The target is an anti-sigma factor antagonist from Alphaproteobacteria.

Target sequence: MNIAEKTESGVKILMLSGRIDGQTAGELEAATSGLFDREDKLVLDLSGVAFVSSAGLRVILIGAKKMTARKAAYGLCGVRPEVMDVFKMSGFNKILTFYDDLGTALGVLGG

Starting antibody Fv, with the heavy and light chains each numbered sequentially: VH: EVQLVESGGGLVQPGGSLRLSCAASGFTISSFDMTWVRQAPGKGLEWVSVIDLEGSIYYADSVKGRFTISRHNSKNTLFLQMNSLRAEDTAVYYCARAPIGNVMDVWGQGTTVTVSS VL: DIQMTQSPSSLSASVGDRVTITCRASQSVDDFLNWYQQKPGKAPKLLIFATIFHQTGAPSRFSGSGSGTDFTLTISSLQPEDFATYYCQQDKNPDSVTFGQGTKLEIK

In silico complex, binder last:
């Protein structure tokens, strides 16, 4: 998978592409663990993500626990319909914040 | 309604074999990790095996080489083939759905396996 | 394997009591700790996953806390339907899953 990083309007953004599966979830964990500990505003952009396994979901979920504990803002944007169905079937739509796209997320979080 | 129903339990002699089935309804088993967990009479829960949605398979050390987990997507059914059964395999066997790692959000009612002479 | 030790093994409590059950891992499981409730003759039922998140339908009186090796399940005000056995379970790695030995909660 490919992970690109930028900061815009005071929001840290990870732009993800490819598959978040059993072989790549560790890459996502490595890229995010420090960010979950220090960032006040973090968005995961899933617009390039075609597939999320259970291993990938747990990395994303742990981010919610850590960011909430620090009262930091955390959300996902650009989630494709087939991937959104996985989040909904797992009940995670009640735990995670979703934005339609990056622009919307930045409008809410960046000011 | 999401539901799991186990079947195939029974009485078997040590060294024997048994195949458990777990029929799923209300969801597609190929979209989730699927697990088996067992509980010996009066004892706690023991994880047995998982097959993830990508097809990777893991077993508890206590059953490796003797048990085989599989799924048949066209039948929406999970299986556990149990060979070389021992008295310590006596338990209620549950199948469960795992949407995140081995977090088991939906369980079947269980099927009882008794290994006895 | 990562061993999970629950304390206490059993306890008696009255309706309305605040109840605390602990779970200790032999090594860090990070936040990968789940709690289940099991009533006699029934399958386990997921209450809490990833330490703090409620499963759909889990009563709000149940709360989870902890990280690493030490975890707690709290019932803020015990109800008659809460008398059951509770299990913690770690799932840090896909090839290793272990449950605590269980905590039986009985009516006093």
């Amino acid at each position: 998978m490919n992970i690109a990083e930028k900061t815009e309007s005071g929001v840290k953004i990870l732009m993800l592409s490819g598959r978040i599966d059993g072989q790549t979830a560790g890459e996502l964990e490595a890229a995010t663990s420090g960010l979950f500990d220090r960032e006040d505003k973090l968005v995961l952009d899933l617009s390039g993500v075609a597939f999320v396994s259970s291993a990938g979901l747990r990395v994303i979920l742990i981010g919610a626990k850590k960011m909430t504990a620090r009262k930091a803002a955390y959300g996902l944007c650009g989630v494709r319909p087939e991937v959104m169905d996985v989040f909904k079937m797992s009940g995670f739509n009640k735990i995670l914040t979703f934005y339609d796209d990056l622009g919307t997320a930045l409008g809410v979080l960046g000011g | 309604e999401v539901q799991l129903v186990e079947s195939g339990g029974g009485l078997v002699q040590p060294g024997g074999s048994l195949r458990l089935s777990c029929a799923a309804s209300g969801f597609t088993i190929s979209s989730f990790d699927m697990t088996w967990v067992r509980q010996a009479p009066g004892k706690g829960l023991e994880w047995v095996s998982v097959i993830d949605l990508e097809g990777s398979i893991y077993y508890a050390d206590s059953v490796k080489g003797r048990f085989t987990i599989s799924r048949h997507n066209s039948k929406n059914t999970l299986f556990l083939q149990m060979n070389s059964l021992r008295a310590e395999d006596t338990a209620v066997y549950y199948c469960a759905r795992a949407p995140i790692g081995n977090v088991m959000d939906v369980w079947g009612q269980g099927t009882t396996v008794t290994v006895s002479s | 394997d990562i061993q999970m030790t629950q304390s206490p093994s059993s306890l008696s409590a009255s309706v309305g009591d605040r109840v605390t059950i602990t779970c200790r891992a032999s090594q860090s499981v990070d936040d990968f700790l789940n709690w289940y409730q099991q009533k006699p003759g029934k399958a386990p039922k997921l209450l809490i996953f990833a330490t703090i998140f409620h499963q759909t339908g889990a009563p709000s009186r149940f709360s989870g806390s902890g990280s690493g090796t030490d975890f707690t399940l709290t019932i803020s005000s015990l109800q008659p339907e809460d008398f059951a056995t509770y299990y913690c379970q770690q799932d840090k790695n896909p090839d290793s899953v272990t449950f605590g030995q269980g905590t039986k909660l009985e009516i006093k």

All structures and outcomes here are computed rather than measured, so real binding may differ.

## Trial 1: Heavy 32 and light 49

We try heavy p.Phe32Ser + light p.Phe49Glu on the starting design, our first template, and predicted binding drops sharply. Heavy Phe32 rests against target Met89, while serine makes no lasting contact. Light Phe49 covers target Leu61, Phe92 and Ile95, but glutamate only grazes Ile95. Both mutations take a ring away from a hydrophobic surface, so either could be responsible. The template stays.

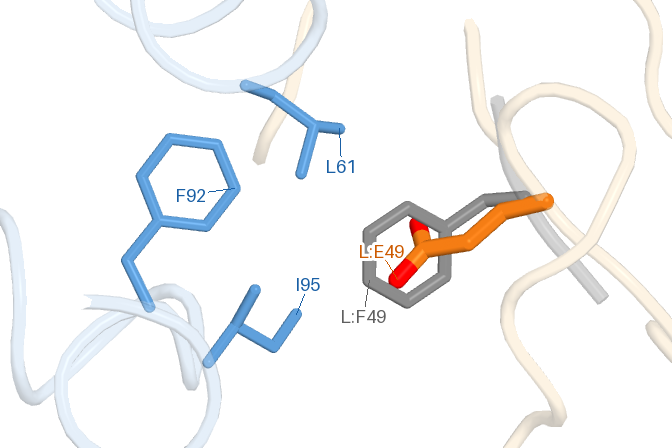
Light p.Phe49Glu beside target Leu61, Phe92 and Ile95, with the old side chain in gray, the new one in orange and target residues in blue. The close-ups each come from a single predicted structure, whose polar contacts are dashed; the description keeps to bonds found in a majority of the models.

## Trial 2: Heavy 53 and 101

With heavy p.Leu53Gln + p.Gly101Thr, modelled binding holds steady. In CDR-H2, glutamine gives up leucine's contact with target Phe51, stays against Ser53 and hydrogen bonds to the Ser54 backbone. In CDR-H3, threonine also bonds to target Ser54, which glycine only brushes. The new polar contacts may simply offset the lost packing. Neither mutation is kept.

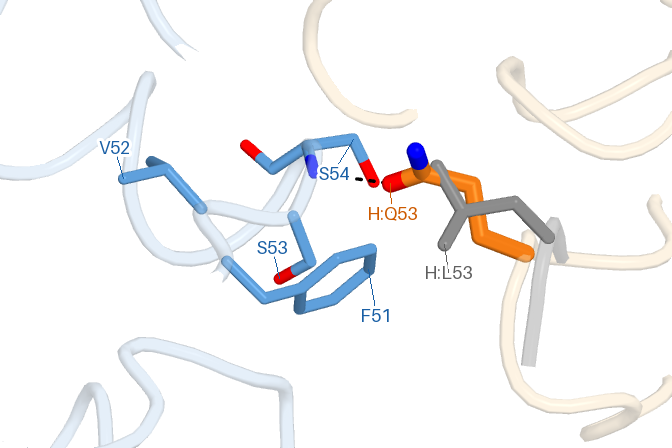
Heavy p.Leu53Gln near target Phe51, Ser53 and Ser54.

## Trial 3: Light 29

Light p.Val29Ile is predicted to make little difference to binding. Neither side chain holds a contact with the target from this CDR-L1 position. A backbone hydrogen bond appears between light Gly66 and target Lys65, without evident benefit, and the template keeps valine.

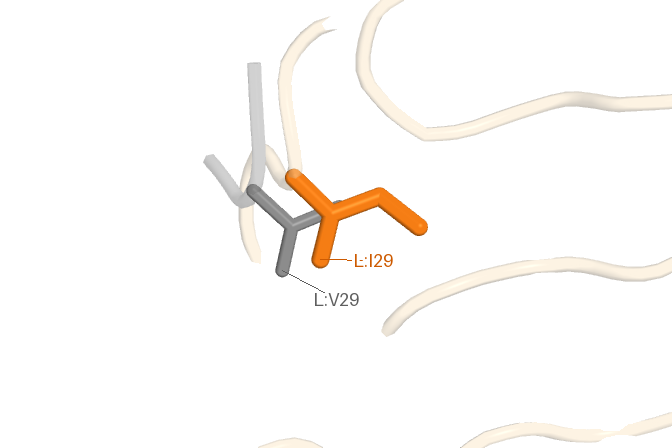
Light p.Val29Ile, with no target residue close enough to draw.

## Trial 4: Heavy 32

In the heavy p.Phe32Tyr variant, predicted recognition of the target is poorer. This CDR-H1 residue still lies against target Met89, while light Phe49 loses touch with target Phe92. The added hydroxyl finds no hydrogen bond on the target and may fit poorly beside a methionine, though the contacts don't settle the cause. We discard it.

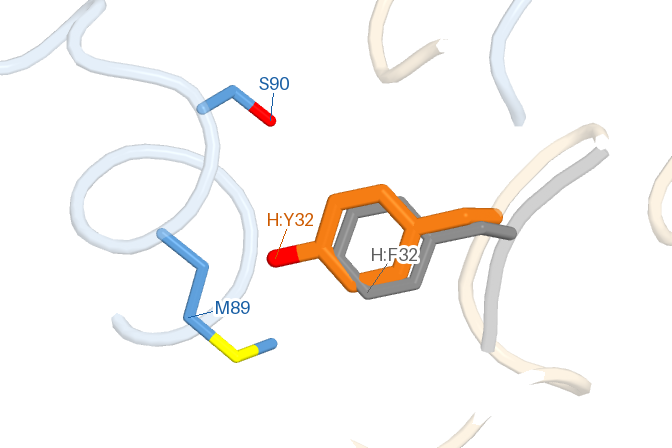
Heavy p.Phe32Tyr next to target Met89 and Ser90.

## Trial 5: Light 31

We try light p.Asp31Tyr, and binding falls steeply in the model. Aspartate in CDR-L1 lies against target Lys65 and forms a salt bridge with it. The variant cannot be placed reliably on the target, so tyrosine's contacts are unknown. Losing the charge, adding bulk or both could be the trouble. Aspartate stays.

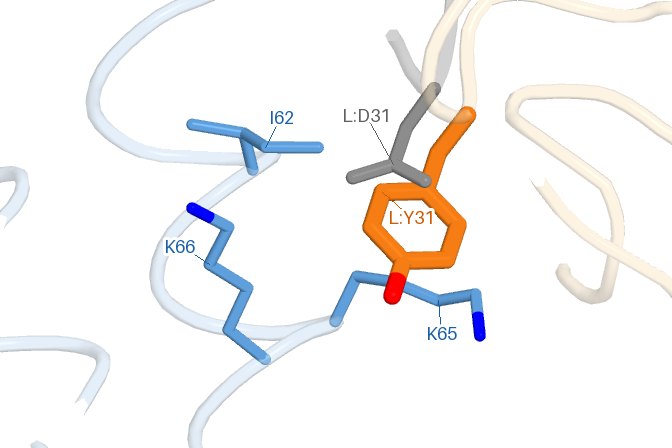
Light p.Asp31Tyr with target Ile62, Lys65 and Lys66.

## Trial 6: Heavy 32

With heavy p.Phe32Leu, predicted binding improves. Leucine keeps the contact with target Met89, and heavy Ile100 now reaches target Ser90. Light Phe49 loses target Phe92 here too, so that loss alone is unlikely to explain tyrosine's result. A smaller side chain that is still hydrophobic may settle against the methionine more easily than a ring. This becomes the template.

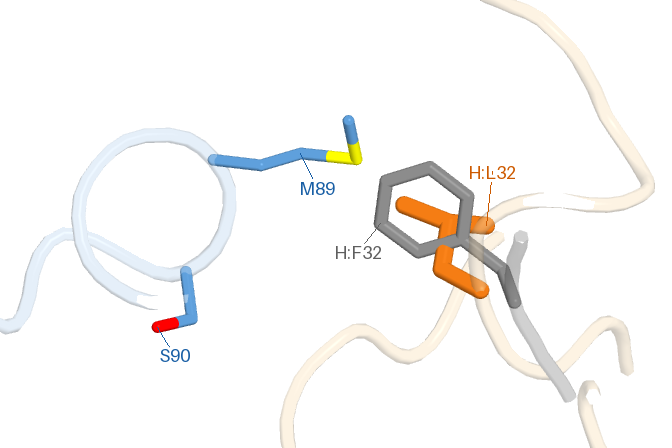
Heavy p.Phe32Leu next to target Met89 and Ser90.

## Trial 7: Heavy 53 and 103

Heavy p.Leu53Asp + p.Val103Ile is expected to improve binding. Aspartate leaves target Phe51, nestles against Ser53 and Ser54, and hydrogen bonds to the Ser54 backbone. Isoleucine just reaches target Leu61, where valine has no stable contact. The heavy Gly101 backbone also bonds to target Ser54, although light Asp91 loses a salt bridge with target Arg58.

A short hydrogen bond acceptor plausibly suits these serines, but the credit cannot be divided between the mutations. Both enter the template.

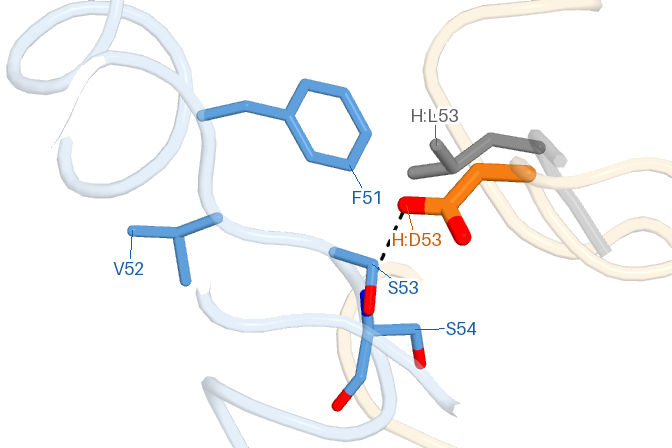
Heavy p.Leu53Asp near target Phe51, Ser53 and Ser54.

## Trial 8: Heavy 32 and light 49

In the heavy p.Leu32Ile + light p.Phe49Gly variant, modelled recognition is poorer. Isoleucine still meets target Met89, but glycine abandons the framework phenylalanine's contacts with target Leu61 and Ile95. Light Asp91 regains its salt bridge to target Arg58, while light Asp30 comes near the like-charged target Glu29. The missing ring is the likelier cause, though isoleucine's different branching may contribute. The template is unchanged.

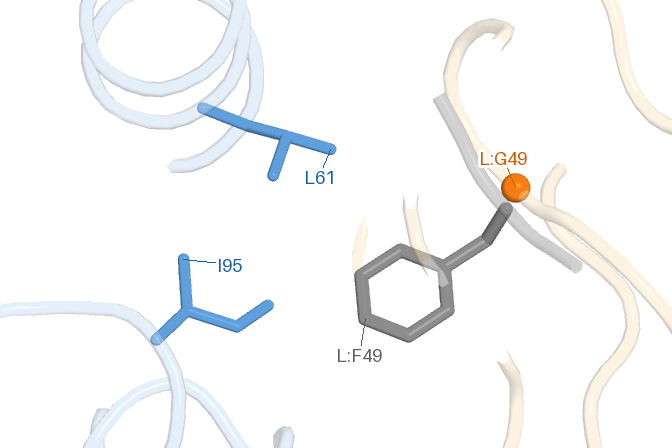
Light p.Phe49Gly beside target Leu61 and Ile95.

## Trial 9: Heavy 54 and 99

We try heavy p.Glu54Gln + p.Pro99Phe, and computed binding drops sharply. Heavy Glu54 sits near target Asp21, a like charge, but hydrogen bonds to target Ser53 and the Gly22 backbone. Glutamine removes the repulsion and touches target Phe51 and Ser53, yet loses those bonds.

Phenylalanine meets target Ser90 as proline does, but heavy Ile100 slips off Ser90, and heavy Asp53 and Gly101 each give up an interaction with target Ser54. Replacing the rigid proline may reshape CDR-H3, so either mutation could be costly. Neither is kept.

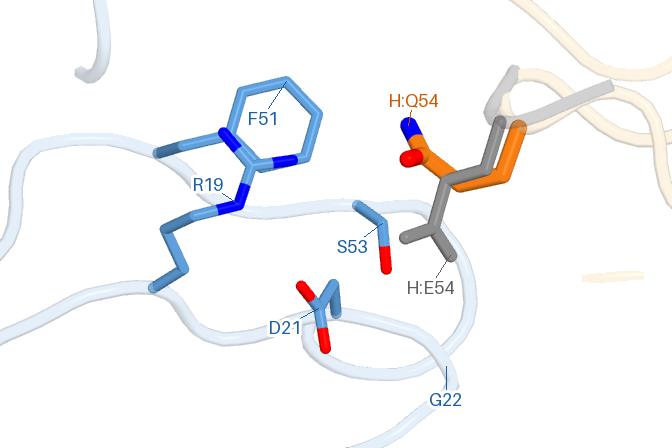
Heavy p.Glu54Gln among target Asp21, Gly22, Phe51 and Ser53.

## Trial 10: Heavy 105 and light 52

With heavy p.Asp105Arg + light p.Ile52Val, predicted binding weakens. Heavy 105 stays at the fringe, with aspartate skimming target Met89 and arginine skimming Met89, Ser90 and Gly91. In CDR-L2, isoleucine spans target Lys65 and Thr68, whereas the shorter valine reaches only Lys65. Heavy Gly101 also loses its bond to target Ser54. Reduced packing may matter, but the charge reversal cannot be ruled out. The template stays.

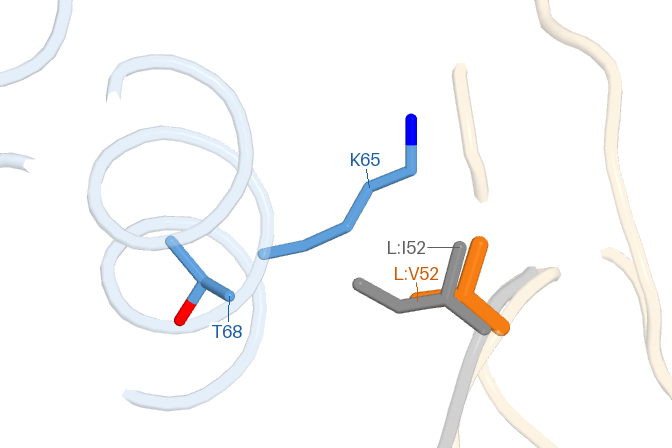
Light p.Ile52Val with target Lys65 and Thr68.

## Trial 11: Heavy 53 and 101

Heavy p.Asp53Gly + p.Gly101Glu is expected to leave binding about the same. Glycine gives up aspartate's hold on target Ser53 and Ser54, and heavy Glu54 also lets go of Ser53. Meanwhile, the new glutamate lies along target Ser54, Ala55 and Arg58, bonding backbone to backbone with Ser54 and forming a salt bridge with Arg58. Gains in one loop may balance losses in the other. We keep the template.

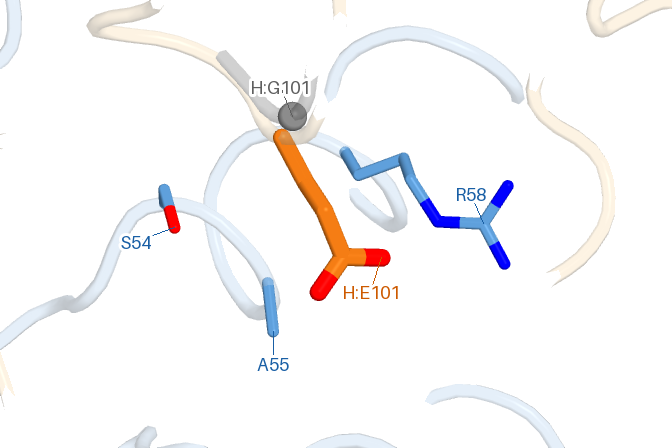
Heavy p.Gly101Glu against target Ser54, Ala55 and Arg58.

## Trial 12: Light 52

In the light p.Ile52Gln variant, predicted recognition is much poorer. Glutamine keeps contact with target Lys65 but, like valine, misses Thr68. Lysine's long hydrocarbon stem and threonine's methyl group offer a nonpolar surface, which isoleucine probably covers better than an amide can. Isoleucine stays.

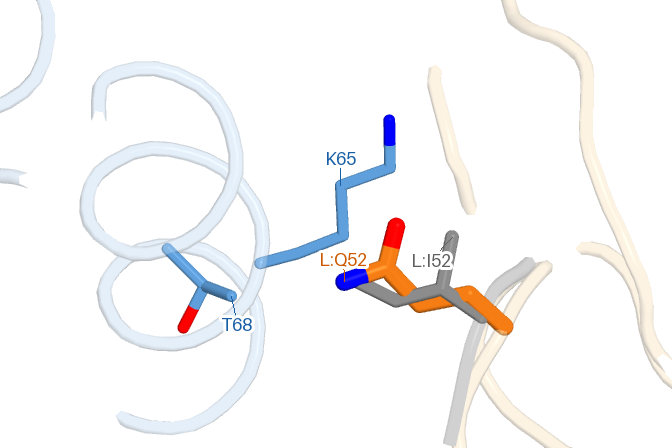
Light p.Ile52Gln with target Lys65 and Thr68.

## Trial 13: Heavy 54

We try heavy p.Glu54Phe, and modelled binding falls a long way. The ring leans on target Asp21 and Gln23 but cannot replace glutamate's hydrogen bonds to target Gly22 and Ser53. Those bonds appear to be worth more than relief from the nearby negative charge. The mutation is dropped.

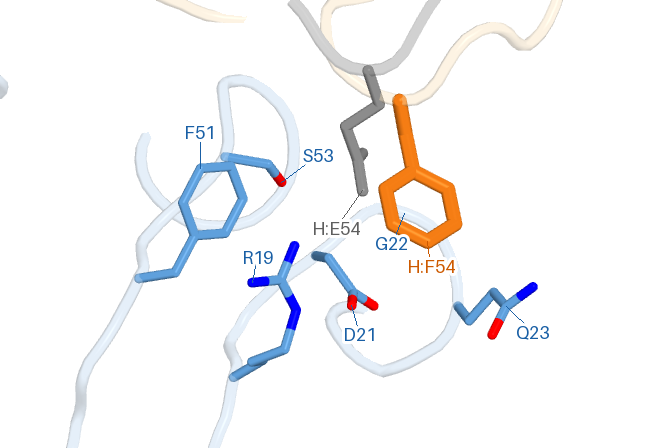
Heavy p.Glu54Phe among target Asp21, Gly22, Gln23 and Ser53.

## Trial 14: Heavy 54

With heavy p.Glu54Asp, predicted binding weakens greatly. Aspartate keeps the charge and the bond to the target Gly22 backbone, but loses the Ser53 bond and the packing against Asp21 and Ser53. It is only one methylene shorter, which suggests that reach matters here as well as chemistry. Glutamate stays.

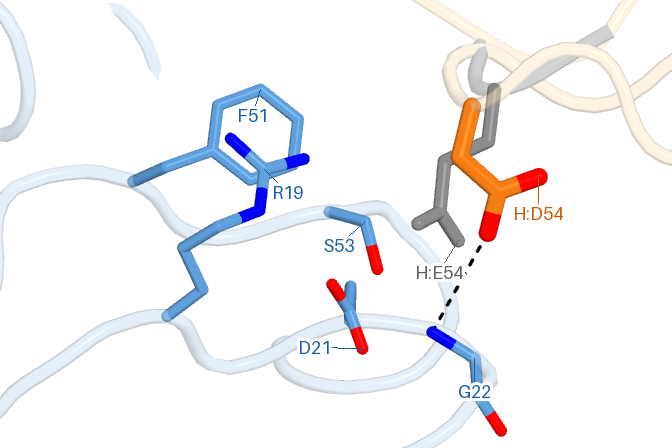
Heavy p.Glu54Asp among target Asp21, Gly22 and Ser53.

## Trial 15: Heavy 53 and light 53

Heavy p.Asp53Asn + light p.Phe53Leu is predicted to impair binding severely. Asparagine retains the bond to the target Ser54 backbone but no longer fits closely against Ser53 and Ser54. Light Phe53 spreads across target Leu61, Ala64, Lys65 and Ile95, while leucine covers only Leu61 and Lys65.

Other contacts shift too: light Asp91 recovers its bridge to target Arg58, but heavy Leu32, heavy Gly101 and light Thr51 lose their holds on target Met89, Ser54 and Lys65, respectively. The broad ring may help seat the antibody, though neither mutation is tested alone. Both are discarded.

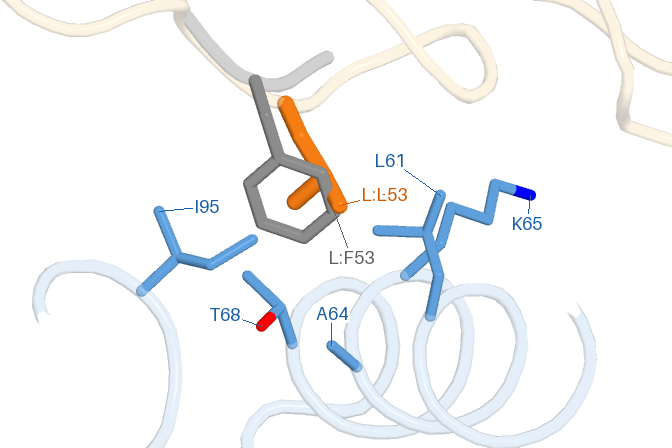
Light p.Phe53Leu facing target Leu61, Ala64, Lys65 and Ile95.

## Trial 16: Light 52

In the light p.Ile52Asp variant, computed recognition is far poorer. Aspartate forms a salt bridge with target Lys65, but light Asp31 loses its own, so the lysine merely changes partners. Isoleucine's packing on target Lys65 and Thr68 disappears, and light Phe49 and Ala50 come off target Leu61. New links from light Ala50 to target Lys65 and light Asp91 to target Arg58 apparently cannot compensate. The template keeps isoleucine.

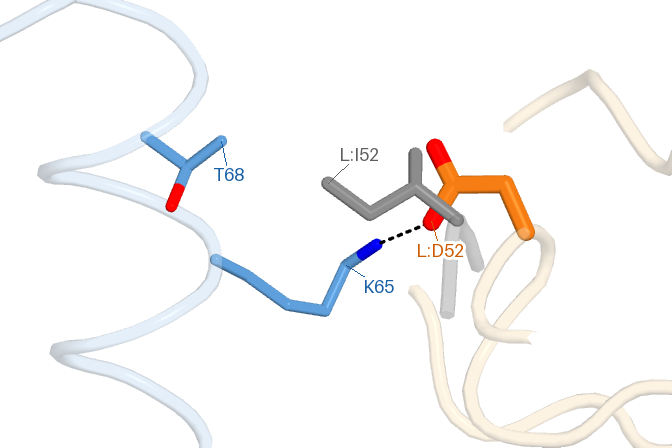
Light p.Ile52Asp with target Lys65 and Thr68.

## Trial 17: Light 32

We try light p.Phe32Val, and predicted binding rises. Phenylalanine in CDR-L1 touches target Arg58 and Ile62, while valine touches only Arg58. Light Asp30 now forms a salt bridge with that arginine, and heavy Gly101 gains a backbone-to-backbone bond with target Ser54.

In exchange, the light Lys92 backbone loses its bond to target Arg58, and light Asp30 approaches the like-charged target Glu29. The smaller side chain may give its neighbors room to find better partners. The mutation is kept.

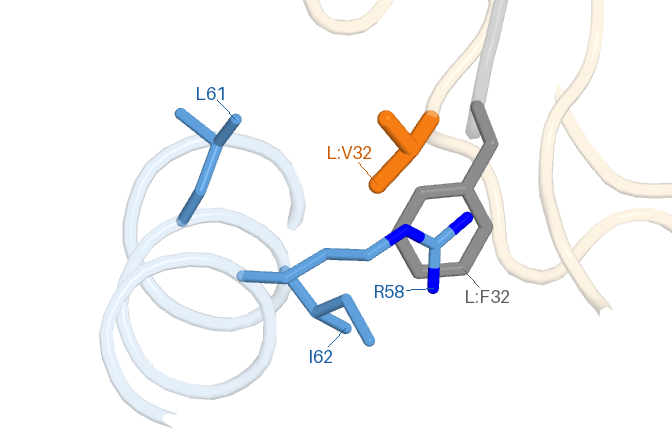
Light p.Phe32Val near target Arg58, Leu61 and Ile62.

## The resulting antibody

The best design overall carries heavy p.Phe32Leu + p.Leu53Asp + p.Val103Ile and light p.Phe32Val. It is predicted to bind far better than the starting antibody, and its interface is modelled with confidence.

Final sequence: VH: EVQLVESGGGLVQPGGSLRLSCAASGFTISSLDMTWVRQAPGKGLEWVSVIDDEGSIYYADSVKGRFTISRHNSKNTLFLQMNSLRAEDTAVYYCARAPIGNIMDVWGQGTTVTVSS VL: DIQMTQSPSSLSASVGDRVTITCRASQSVDDVLNWYQQKPGKAPKLLIFATIFHQTGAPSRFSGSGSGTDFTLTISSLQPEDFATYYCQQDKNPDSVTFGQGTKLEIK

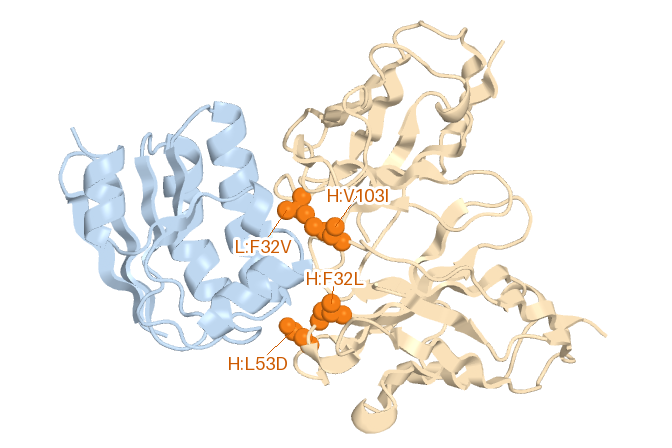
The final complex, with the target in pale blue, the antibody in pale orange and side chains that differ from the start as orange spheres.

## What this target wants

The predictions favor hydrophobic cover for the target's helices. Heavy Ile100, never varied here, lies against target Leu57, Arg58, Leu61, Ser90 and Phe92. Phenylalanines at light 49 and 53 cover target Leu61 and Ile95, and isoleucine at light 52 spans target Lys65 and Thr68. Bigger is not always better: the model prefers leucine to an aromatic ring at heavy 32, beside target Met89, and valine to phenylalanine at light 32, beside target Arg58.

Around that core, the predictions favor well-placed acidic side chains. Light Asp31 pairs with target Lys65, and light Asp30 and Asp91 pair with target Arg58. Heavy 54 does best as glutamate, reaching target Gly22 and Ser53. Heavy Asp33, Asp53 and the Gly101 backbone hydrogen bond to target Ser54, though heavy 53 and 101 tolerate some paired changes.

The results argue against polar residues at light 52, a ring at light 31, and shortening heavy Glu54 or making it aromatic. Removing the rings at light 49 or 53 also looks costly, though that evidence comes only from paired mutations. A new salt bridge or one less repulsion is not expected to help if it sacrifices the packing and hydrogen bonds already in place.